# Nanobody swaps against a divalent cation tolerance protein

The target, a periplasmic divalent cation tolerance protein from Actinomycetes: MSGQLATLGSAIRSERDDVTDEHVVVISTTDSAESAAELAKAIVDARLAACVQVSSPIRSVYRWDGVVQDDQEWQLWIKSARDRLDELTAFIKANHSYDTPEVVALPIVGGNPDYLKWITDETRG

The starting nanobody: QVQLQESGGGLVQAGGSLRLSCAASGSIKRILDMGWYRQAPGKQRELVAAITILGLANYANSVKGRFTISRDNAANTVYLQMNSLKPEDTAVYYCNVEIPIGYPGRYDYWGQGTQVTVSS

Computed backbone of the complex, before any changes:
Amino acid sequence: MSGQLATLGSAIRSERDDVTDEHVVVISTTDSAESAAELAKAIVDARLAACVQVSSPIRSVYRWDGVVQDDQEWQLWIKSARDRLDELTAFIKANHSYDTPEVVALPIVGGNPDYLKWITDETRG
Amino acid sequence: QVQLQESGGGLVQAGGSLRLSCAASGSIKRILDMGWYRQAPGKQRELVAAITILGLANYANSVKGRFTISRDNAANTVYLQMNSLKPEDTAVYYCNVEIPIGYPGRYDYWGQGTQVTVSS
């Protein structure tokens, strides 16, 4: 009998049945706390993320148009499901204060299962 | 490269209404904030109302409850519905739009202005 395999398979199947619930952190930046907050609210209202955290100001050093810049910016840390990433990216691009916004996705490789499930549940529509 | 065409100004009696329109044309990918400013003779230009690309509006205290700003993103047009007009609303009204440029930054475009005169 496969009792040990069935018990392990059940736990593994539960975890593996949720493997399609891959999650990401999407990072974007804006030029003001107000634009960051407005975009964050719009993303959550659209159910494109469960949570958007807006940073305190950061210092950004980068080259643009041949010149090294040193600016103050605000980060958005966006917790979402992998299967919403394309729509989220398009939404940010269409509503961002920059013409060429940072929209970078990082995989969430694991964490608190209750939190990750909440991300999935809040991004279904 | 962006042209603004304002319309809807004119002479109106106190208590009346006017609707201003401002259409943007040219090389426009998208417009960030759109807004209306006004300037009476001898005074500084002041914000009347502004609306973000996501539709968040804000108003000067002197016009709250009487004026409504709206925008049509497909037409690149912003509107100002002005109700319950008062003589102190008499001014030249200017349209303003912000266009994103590159990674950071915005460029402001201004209309030529349209006169609103409210008689008592």
């Amino acid at each position: 009998m496969s009792g040990q395999l069935a018990t392990l398979g059940s736990a593994i199947r539960s975890e593996r049945d949720d493997v399609t619930d891959e999650h990401v952190v999407v990072i974007s930046t804006t030029d003001s706390a107000e634009s960051a907050a407005e975009l964050a609210k719009a993303i959550v209202d659209a159910r494109l993320a469960a949570c958007v955290q807006v940073s305190s100001p950061i210092r950004s050093v980068y080259r643009w148009d041949g010149v090294v810049q040193d600016d103050q910016e605000w980060q958005l840390w966006i917790k979402s499901a992998r299967d919403r990433l394309d729509e989220l990216t398009a939404f940010i691009k269409a509503n961002h204060s920059y013409d060429t916004p940072e929209v970078v996705a990082l995989p969430i490789v694991g964490g608190n299962p209750d939190y990750l499930k909440w991300i999935t549940d809040e991004t279904r529509g | 490269q962006v042209q603004l065409q304002e319309s809807g100004g004119g002479l109106v009696q106190a208590g009346g209404s006017l609707r201003l329109s401002c259409a943007a044309s040219g090389s426009i990918k998208r417009i960030l904030d759109m807004g209306w400013y006004r300037q009476a003779p001898g005074k500084q230009r002041e914000l009347v109302a502004a609306i973000t690309i996501l539709g968040l509006a804000n108003y000067a205290n002197s016009v709250k409850g009487r004026f409504t700003i709206s925008r049509d993103n497909a037409a690149n047009t912003v509107y100002l519905q002005m109700n319950s007009l008062k003589p102190e609303d008499t001014a030249v009204y200017y349209c303003n739009v912000e266009i994103p440029i590159g990674y950071p930054g915005r460029y402001d475009y201004w209309g030529q202005g349209t006169q609103v005169t409210v008689s008592s």

The target site includes a helical face bearing Glu38, Ala42 and Asn95, a loop running from His96 through Asp99, and strands carrying Tyr62, Trp64 and Glu73. Both chains are numbered sequentially, without antibody conventions.

All structures and effects here come from computer prediction, and none has been confirmed by experiment. Each round alters the nanobody and is compared with the reference, the best design so far.

## Round 1

Problem. What does P104K, in CDR3, do?

Solution. Predicted affinity increases greatly. Pro104 only rests against target Tyr62, whereas lysine hydrogen-bonds to it, lies against Tyr98 and forms salt bridges with Asp71 and Glu73. Nearby, backbone bonding to the target passes from binder Gly102 to Tyr103. Placing a positive charge beside acidic residues probably drives the gain. This design becomes the reference.

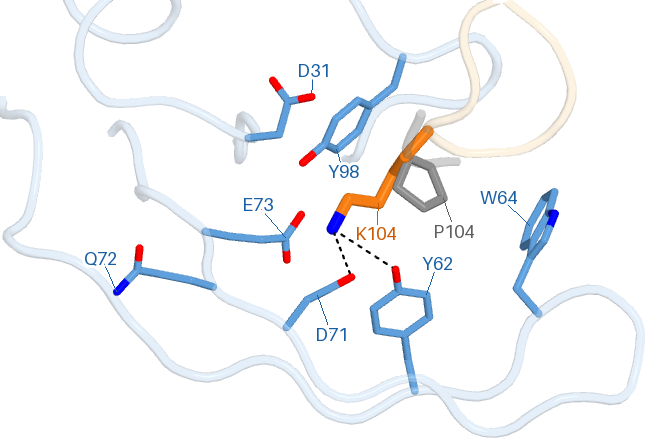
P104K near target Tyr62, Asp71 and Glu73, with the old side chain gray, the new one orange and target residues blue. Only one of the repeated predictions is pictured each time, with dashes for its possible hydrogen bonds; the text goes by what most predictions agree on, which may be fewer bonds.

## Round 2

Problem. How does P100H, also in CDR3, fare?

Solution. The swap is computed to be strongly unfavorable. Pro100 sits against target Asp99, but histidine yields no reliable model of the complex. Proline's rigidity may shape the loop, though no new contacts are available to check this.

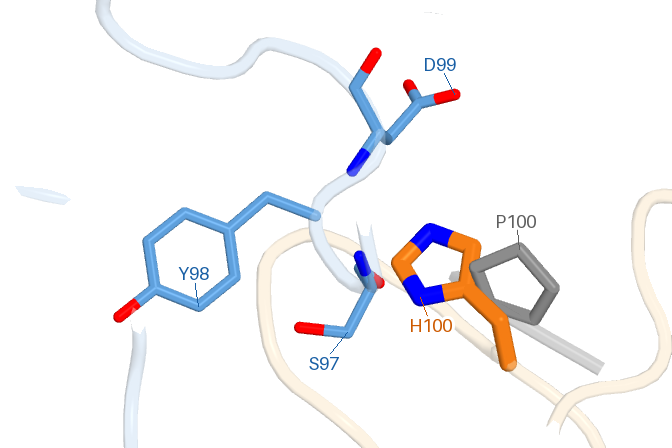
P100H beside target Ser97, Tyr98 and Asp99.

## Round 3

Problem. What follows from R30S in CDR1?

Solution. It is predicted to be highly deleterious. Arg30 hydrogen-bonds to the backbone of target His96 and Tyr98, and with serine the binder cannot be placed with confidence. Serine is presumably too short to supply this anchor.

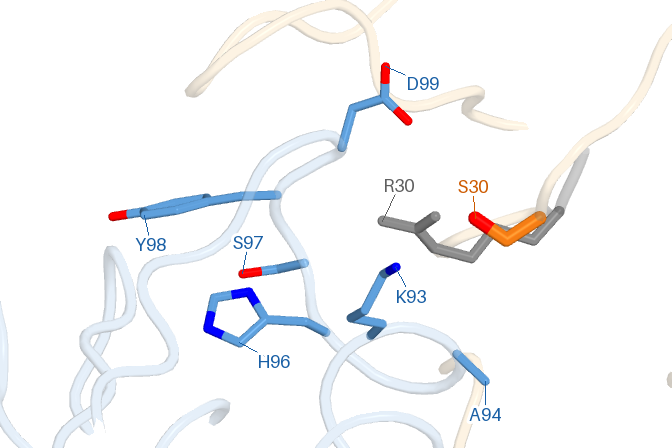
R30S near target His96, Tyr98 and Asp99.

## Round 4

Problem. What happens with R30K+L56R, spanning CDR1 and CDR2?

Solution. The pair is predicted to be beneficial. Lys30 keeps arginine's bonds to the target backbone at His96 and Tyr98 and also reaches that of Lys93. Arg56 replaces leucine's simple contact with target Glu38 by a salt bridge, and binder Gly102 regains its backbone bonds. Either swap could be responsible, and both enter the reference.

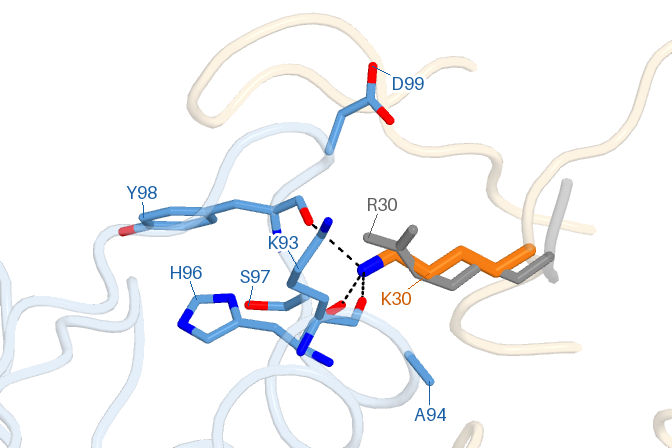
R30K near target Lys93, His96 and Tyr98.

## Round 5

Problem. What is the effect of Y103V+R106T in CDR3?

Solution. Predicted affinity decreases. Val103 still touches target Tyr62, Trp64 and Tyr98, but lacks the hydrogen bond tyrosine now makes to Glu73. Thr106 has no lasting contact, where arginine pairs with target Asp31. Either lost polar interaction could account for the decline.

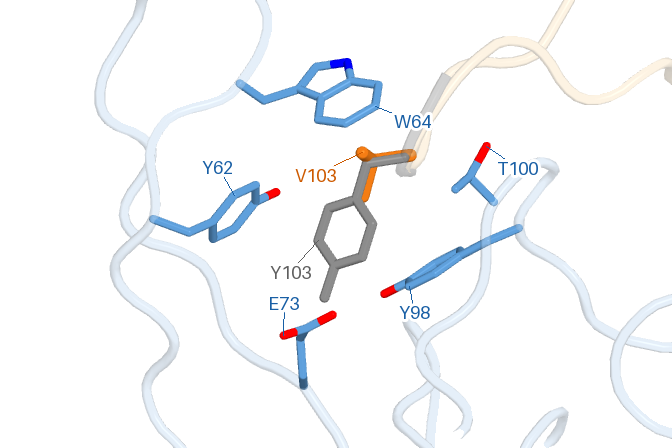
Y103V among target Tyr62, Trp64, Glu73 and Tyr98.

## Round 6

Problem. How does L32A in CDR1 compare?

Solution. It is computed to be favorable. Leucine and alanine both touch target Ser97, so the local contact does not explain the gain. Binder Arg56 settles against target Glu34 and Glu38 while some other contacts fade, suggesting that the smaller residue permits a shift in fit. Ala32 joins the reference.

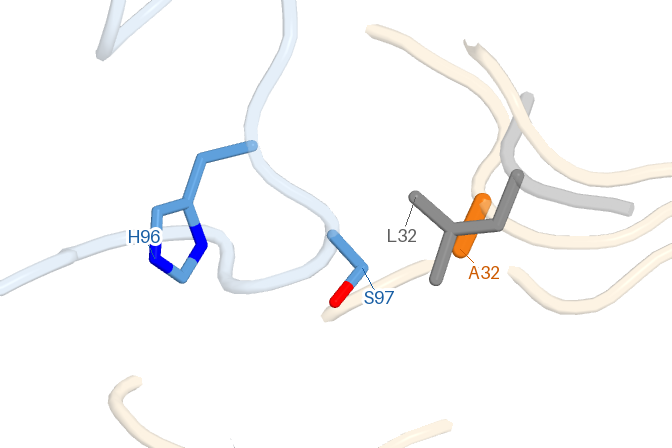
L32A beside target His96 and Ser97.

## Round 7

Problem. What does L54T do in CDR2?

Solution. The swap is predicted to be very harmful. Leu54 nestles among target Glu38, Leu39, Ala42 and Asn95, while threonine offers only a hydrogen bond to Glu38. That bond apparently cannot replace the nonpolar surface leucine covers.

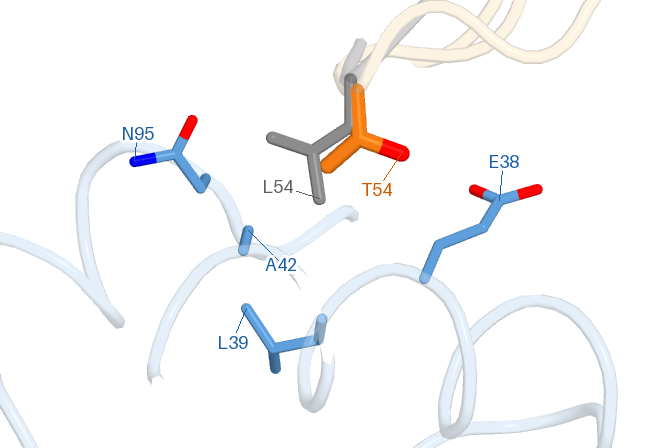
L54T near target Glu38, Leu39, Ala42 and Asn95.

## Round 8

Problem. What comes of R56I in CDR2?

Solution. This is computed to be unfavorable. Isoleucine still touches target Glu38, but gives up the salt bridge, a backbone hydrogen bond and the contact with Glu34. Arginine's charge and reach seem to suit this acidic helix.

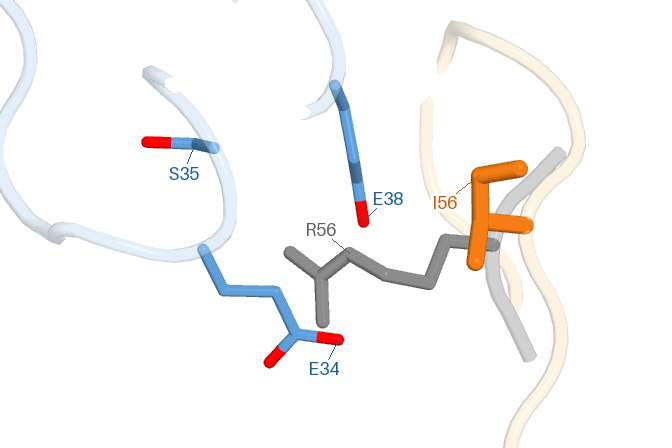
R56I beside target Glu34, Ser35 and Glu38.

## Round 9

Problem. What happens when K30R+R56L restores the starting residues at these positions?

Solution. Predicted affinity decreases sharply. Arg30 leans on target Ala94 and bonds to the His96 and Tyr98 backbone, but misses Lys93. Leu56 stays against target Glu38 without a salt bridge. This agrees with round 4, again without separating the swaps.

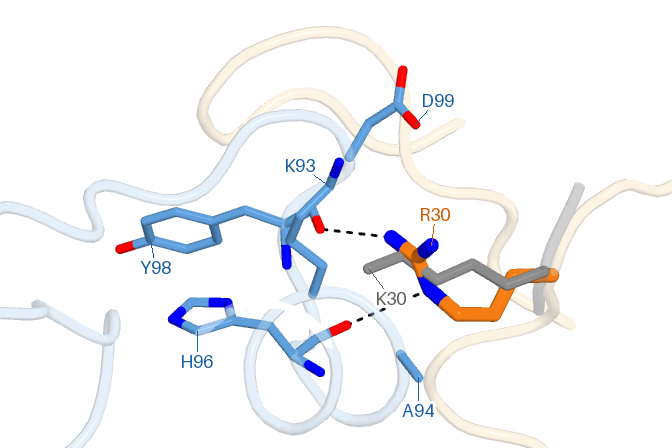
K30R near target Lys93, Ala94, His96 and Tyr98.

## Round 10

Problem. How does I53K+Y103W, in CDR2 and CDR3, fare?

Solution. The combination is predicted to be deleterious. Position 53 trades contact with target Asn95 for contact with Ala94, including a hydrogen bond to its backbone. Trp103 keeps the target's aromatic residues as neighbors but loses tyrosine's hydrogen bonds to target Thr29 and Glu73. The missing hydroxyl may matter, but so may the lysine.

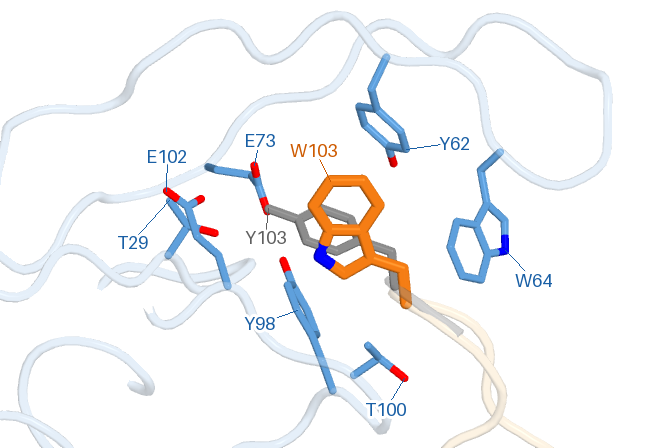
Y103W among target Thr29, Tyr62, Trp64, Glu73 and Tyr98.

## Round 11

Problem. What follows from L54Y+R106D, in CDR2 and CDR3?

Solution. Together they are computed to be strongly unfavorable. Tyr54 leaves target Ala42 and Asn95, reaching Ser35 and the Ser97 backbone instead. Asp106 loses arginine's links to target Asp31 and Ser97. An oversized ring and a negative charge near Asp31 are both plausible causes.

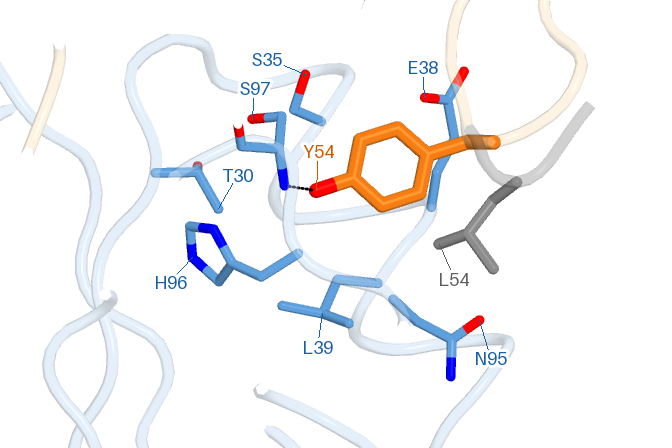
L54Y near target Ser35, Glu38, Leu39 and Ser97.

## Round 12

Problem. What does Y103R in CDR3 do?

Solution. It is predicted to be neutral. Arginine drops tyrosine's contacts with target Thr29 and Tyr98, but lies against Tyr62 and Trp64, hydrogen-bonds to Tyr62 and forms a salt bridge with Glu73. An aromatic ring seems dispensable if the side chain both packs and engages Glu73. The reference keeps Tyr103.

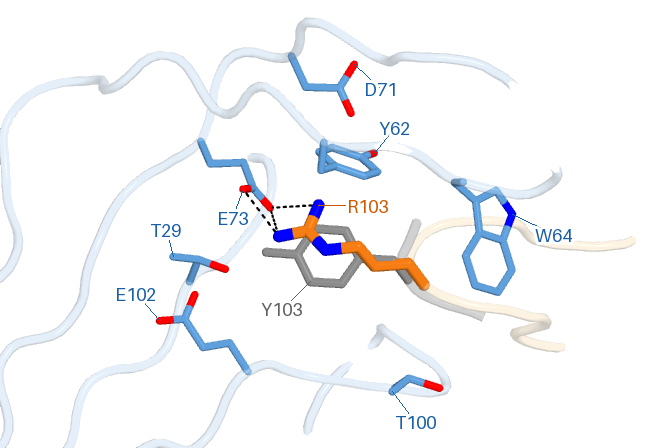
Y103R among target Tyr62, Trp64 and Glu73.

## Round 13

Problem. What is the effect of K30L in CDR1?

Solution. A large decrease in affinity is predicted. Leucine only grazes target Ala94, His96 and Tyr98, and lysine's hydrogen bonds vanish. Backbone carbonyls at the end of a helix welcome a positively charged donor, which a hydrocarbon side chain cannot provide.

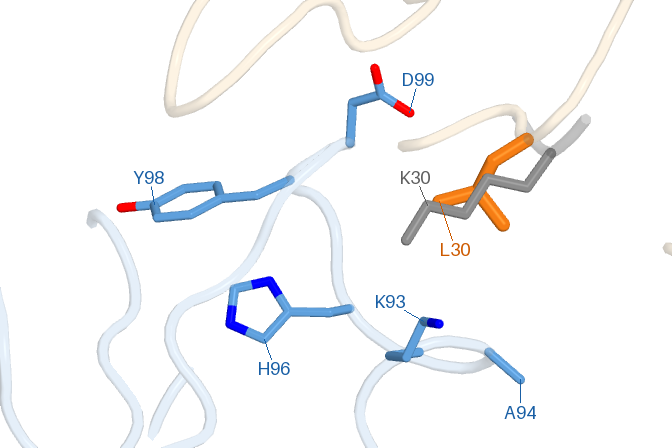
K30L near target Ala94, His96 and Tyr98.

## Round 14

Problem. How does K30Q+I53L, in CDR1 and CDR2, compare?

Solution. The pair is predicted to be very harmful. Gln30 retains the bond to the target backbone at His96 but not at Lys93 or Tyr98, while Leu53 touches target Asn95 as isoleucine does. The uncharged glutamine is the likelier cause, although it is not tested alone.

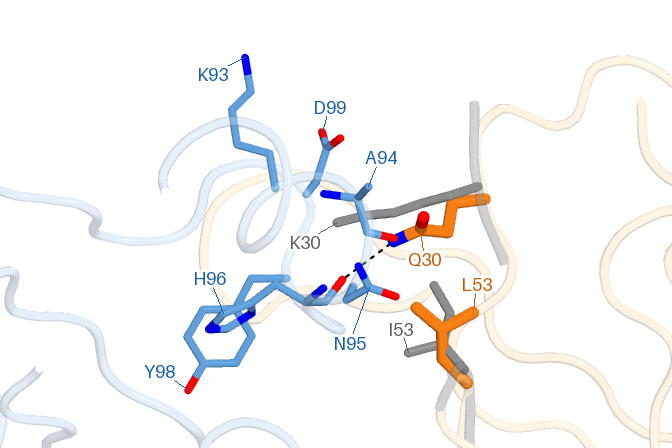
K30Q+I53L near target Lys93, Asn95, His96 and Tyr98.

## Round 15

Problem. What comes of G102V in CDR3?

Solution. The swap is computed to be unfavorable. Gly102 bonds through its backbone to target Asp99 and Thr100, whereas valine rests on Trp64. Binder Tyr103 takes over the backbone pairing but loses its bond to target Thr29. The branched side chain probably forces a less suitable loop shape.

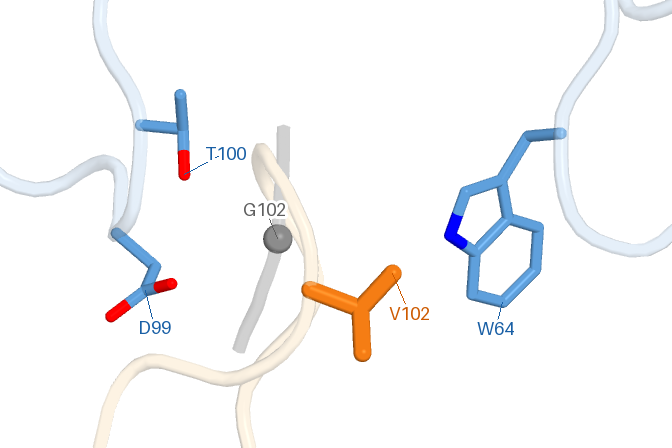
G102V beside target Trp64, Asp99 and Thr100.

## Round 16

Problem. What happens with L54N+G55H in CDR2?

Solution. Predicted affinity decreases steeply. Asn54 exchanges leucine's packing for a hydrogen bond to the backbone of target Asn95. Gly55 only brushes target Glu38, and histidine finds no stable partner. The lost packing echoes round 7, though replacing glycine may also strain the loop.

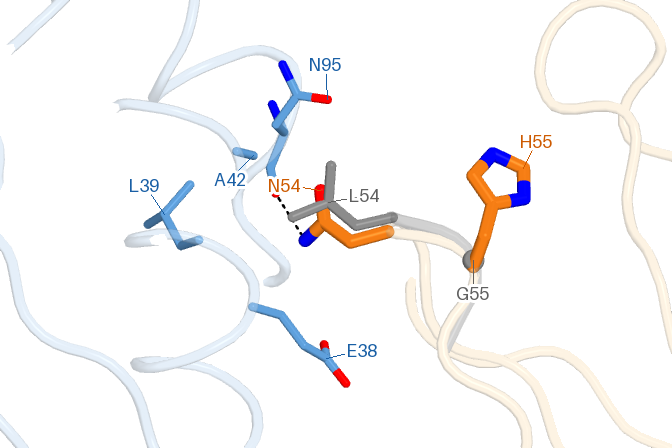
L54N+G55H near target Glu38, Leu39, Ala42 and Asn95.

## Round 17

Problem. What does G55S+R56L do in CDR2?

Solution. It is predicted to be deleterious. Ser55 skims target Glu38 much as glycine does, while Leu56 touches Glu38 without the salt bridge or backbone bond and leaves Glu34. Round 8 points to the loss of arginine, but serine may contribute.

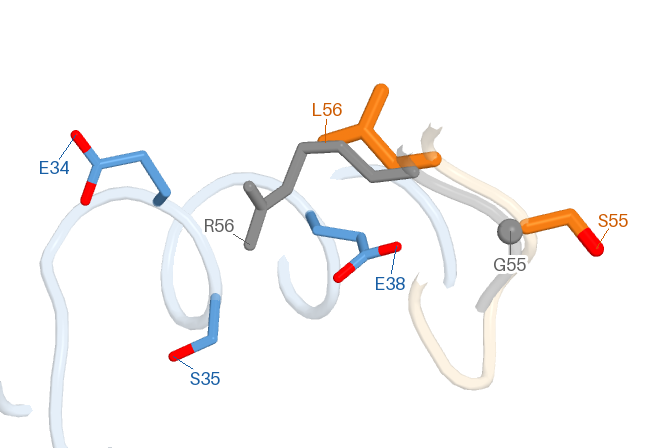
G55S+R56L beside target Glu34, Ser35 and Glu38.

## Round 18

Problem. How does K30V in CDR1 fare?

Solution. This is computed to be highly unfavorable. Valine makes only glancing contact with target Ala94 and His96, and none of lysine's hydrogen bonds. Like leucine, it lacks the reach and charged tip this spot appears to need.

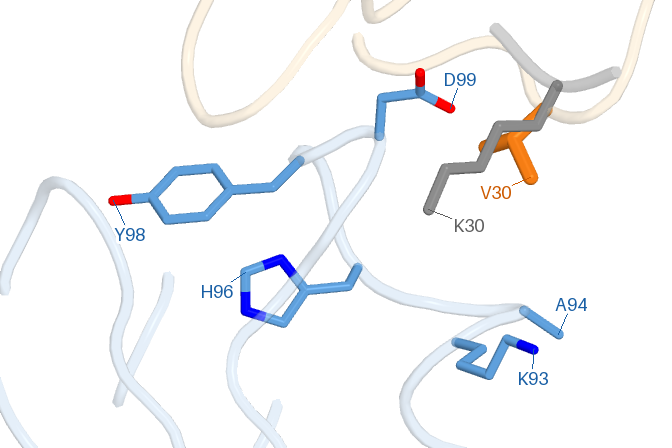
K30V near target Lys93, Ala94, His96 and Tyr98.

## What the target wants

The best design is the reference from round 6, R30K+L32A+L56R+P104K, with a confidently modelled interface and a predicted affinity far above that of the start.

Its sequence: QVQLQESGGGLVQAGGSLRLSCAASGSIKKIADMGWYRQAPGKQRELVAAITILGRANYANSVKGRFTISRDNAANTVYLQMNSLKPEDTAVYYCNVEIPIGYKGRYDYWGQGTQVTVSS

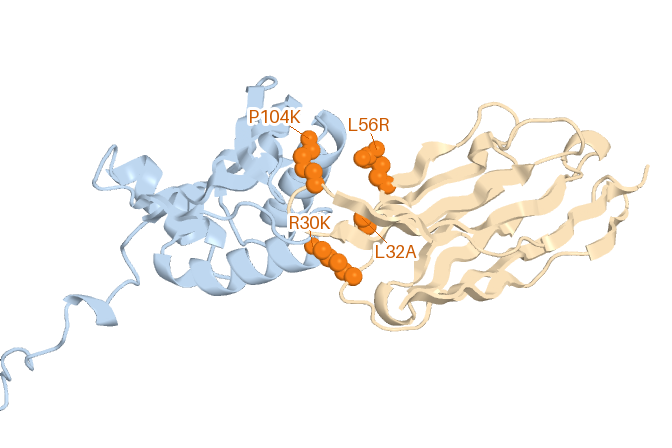
The whole final complex, with the target pale blue, the binder pale orange and side chains that differ from the start as orange spheres.

The predictions favor positive charge at specific binder positions: Lys104 by target Asp71, Arg56 by Glu38, and Lys30 against the backbone of Lys93, His96 and Tyr98. Binder Arg106 also pairs with target Asp31, and binder Lys29 with Asp99, though neither is varied alone.

Between these anchors, the predictions favor fit. Binder Leu54 covers the patch around target Leu39 and Ala42, and alanine outperforms leucine at position 32. Position 103 takes tyrosine or arginine, each packing on target Tyr62 and Trp64 while engaging Glu73. Binder Pro100 and Gly102 are best kept, probably for the shape of CDR3.

The predictions disfavor short or uncharged side chains at binder position 30, small polar ones at 54, nonpolar ones at 56, histidine at 100 and valine at 102.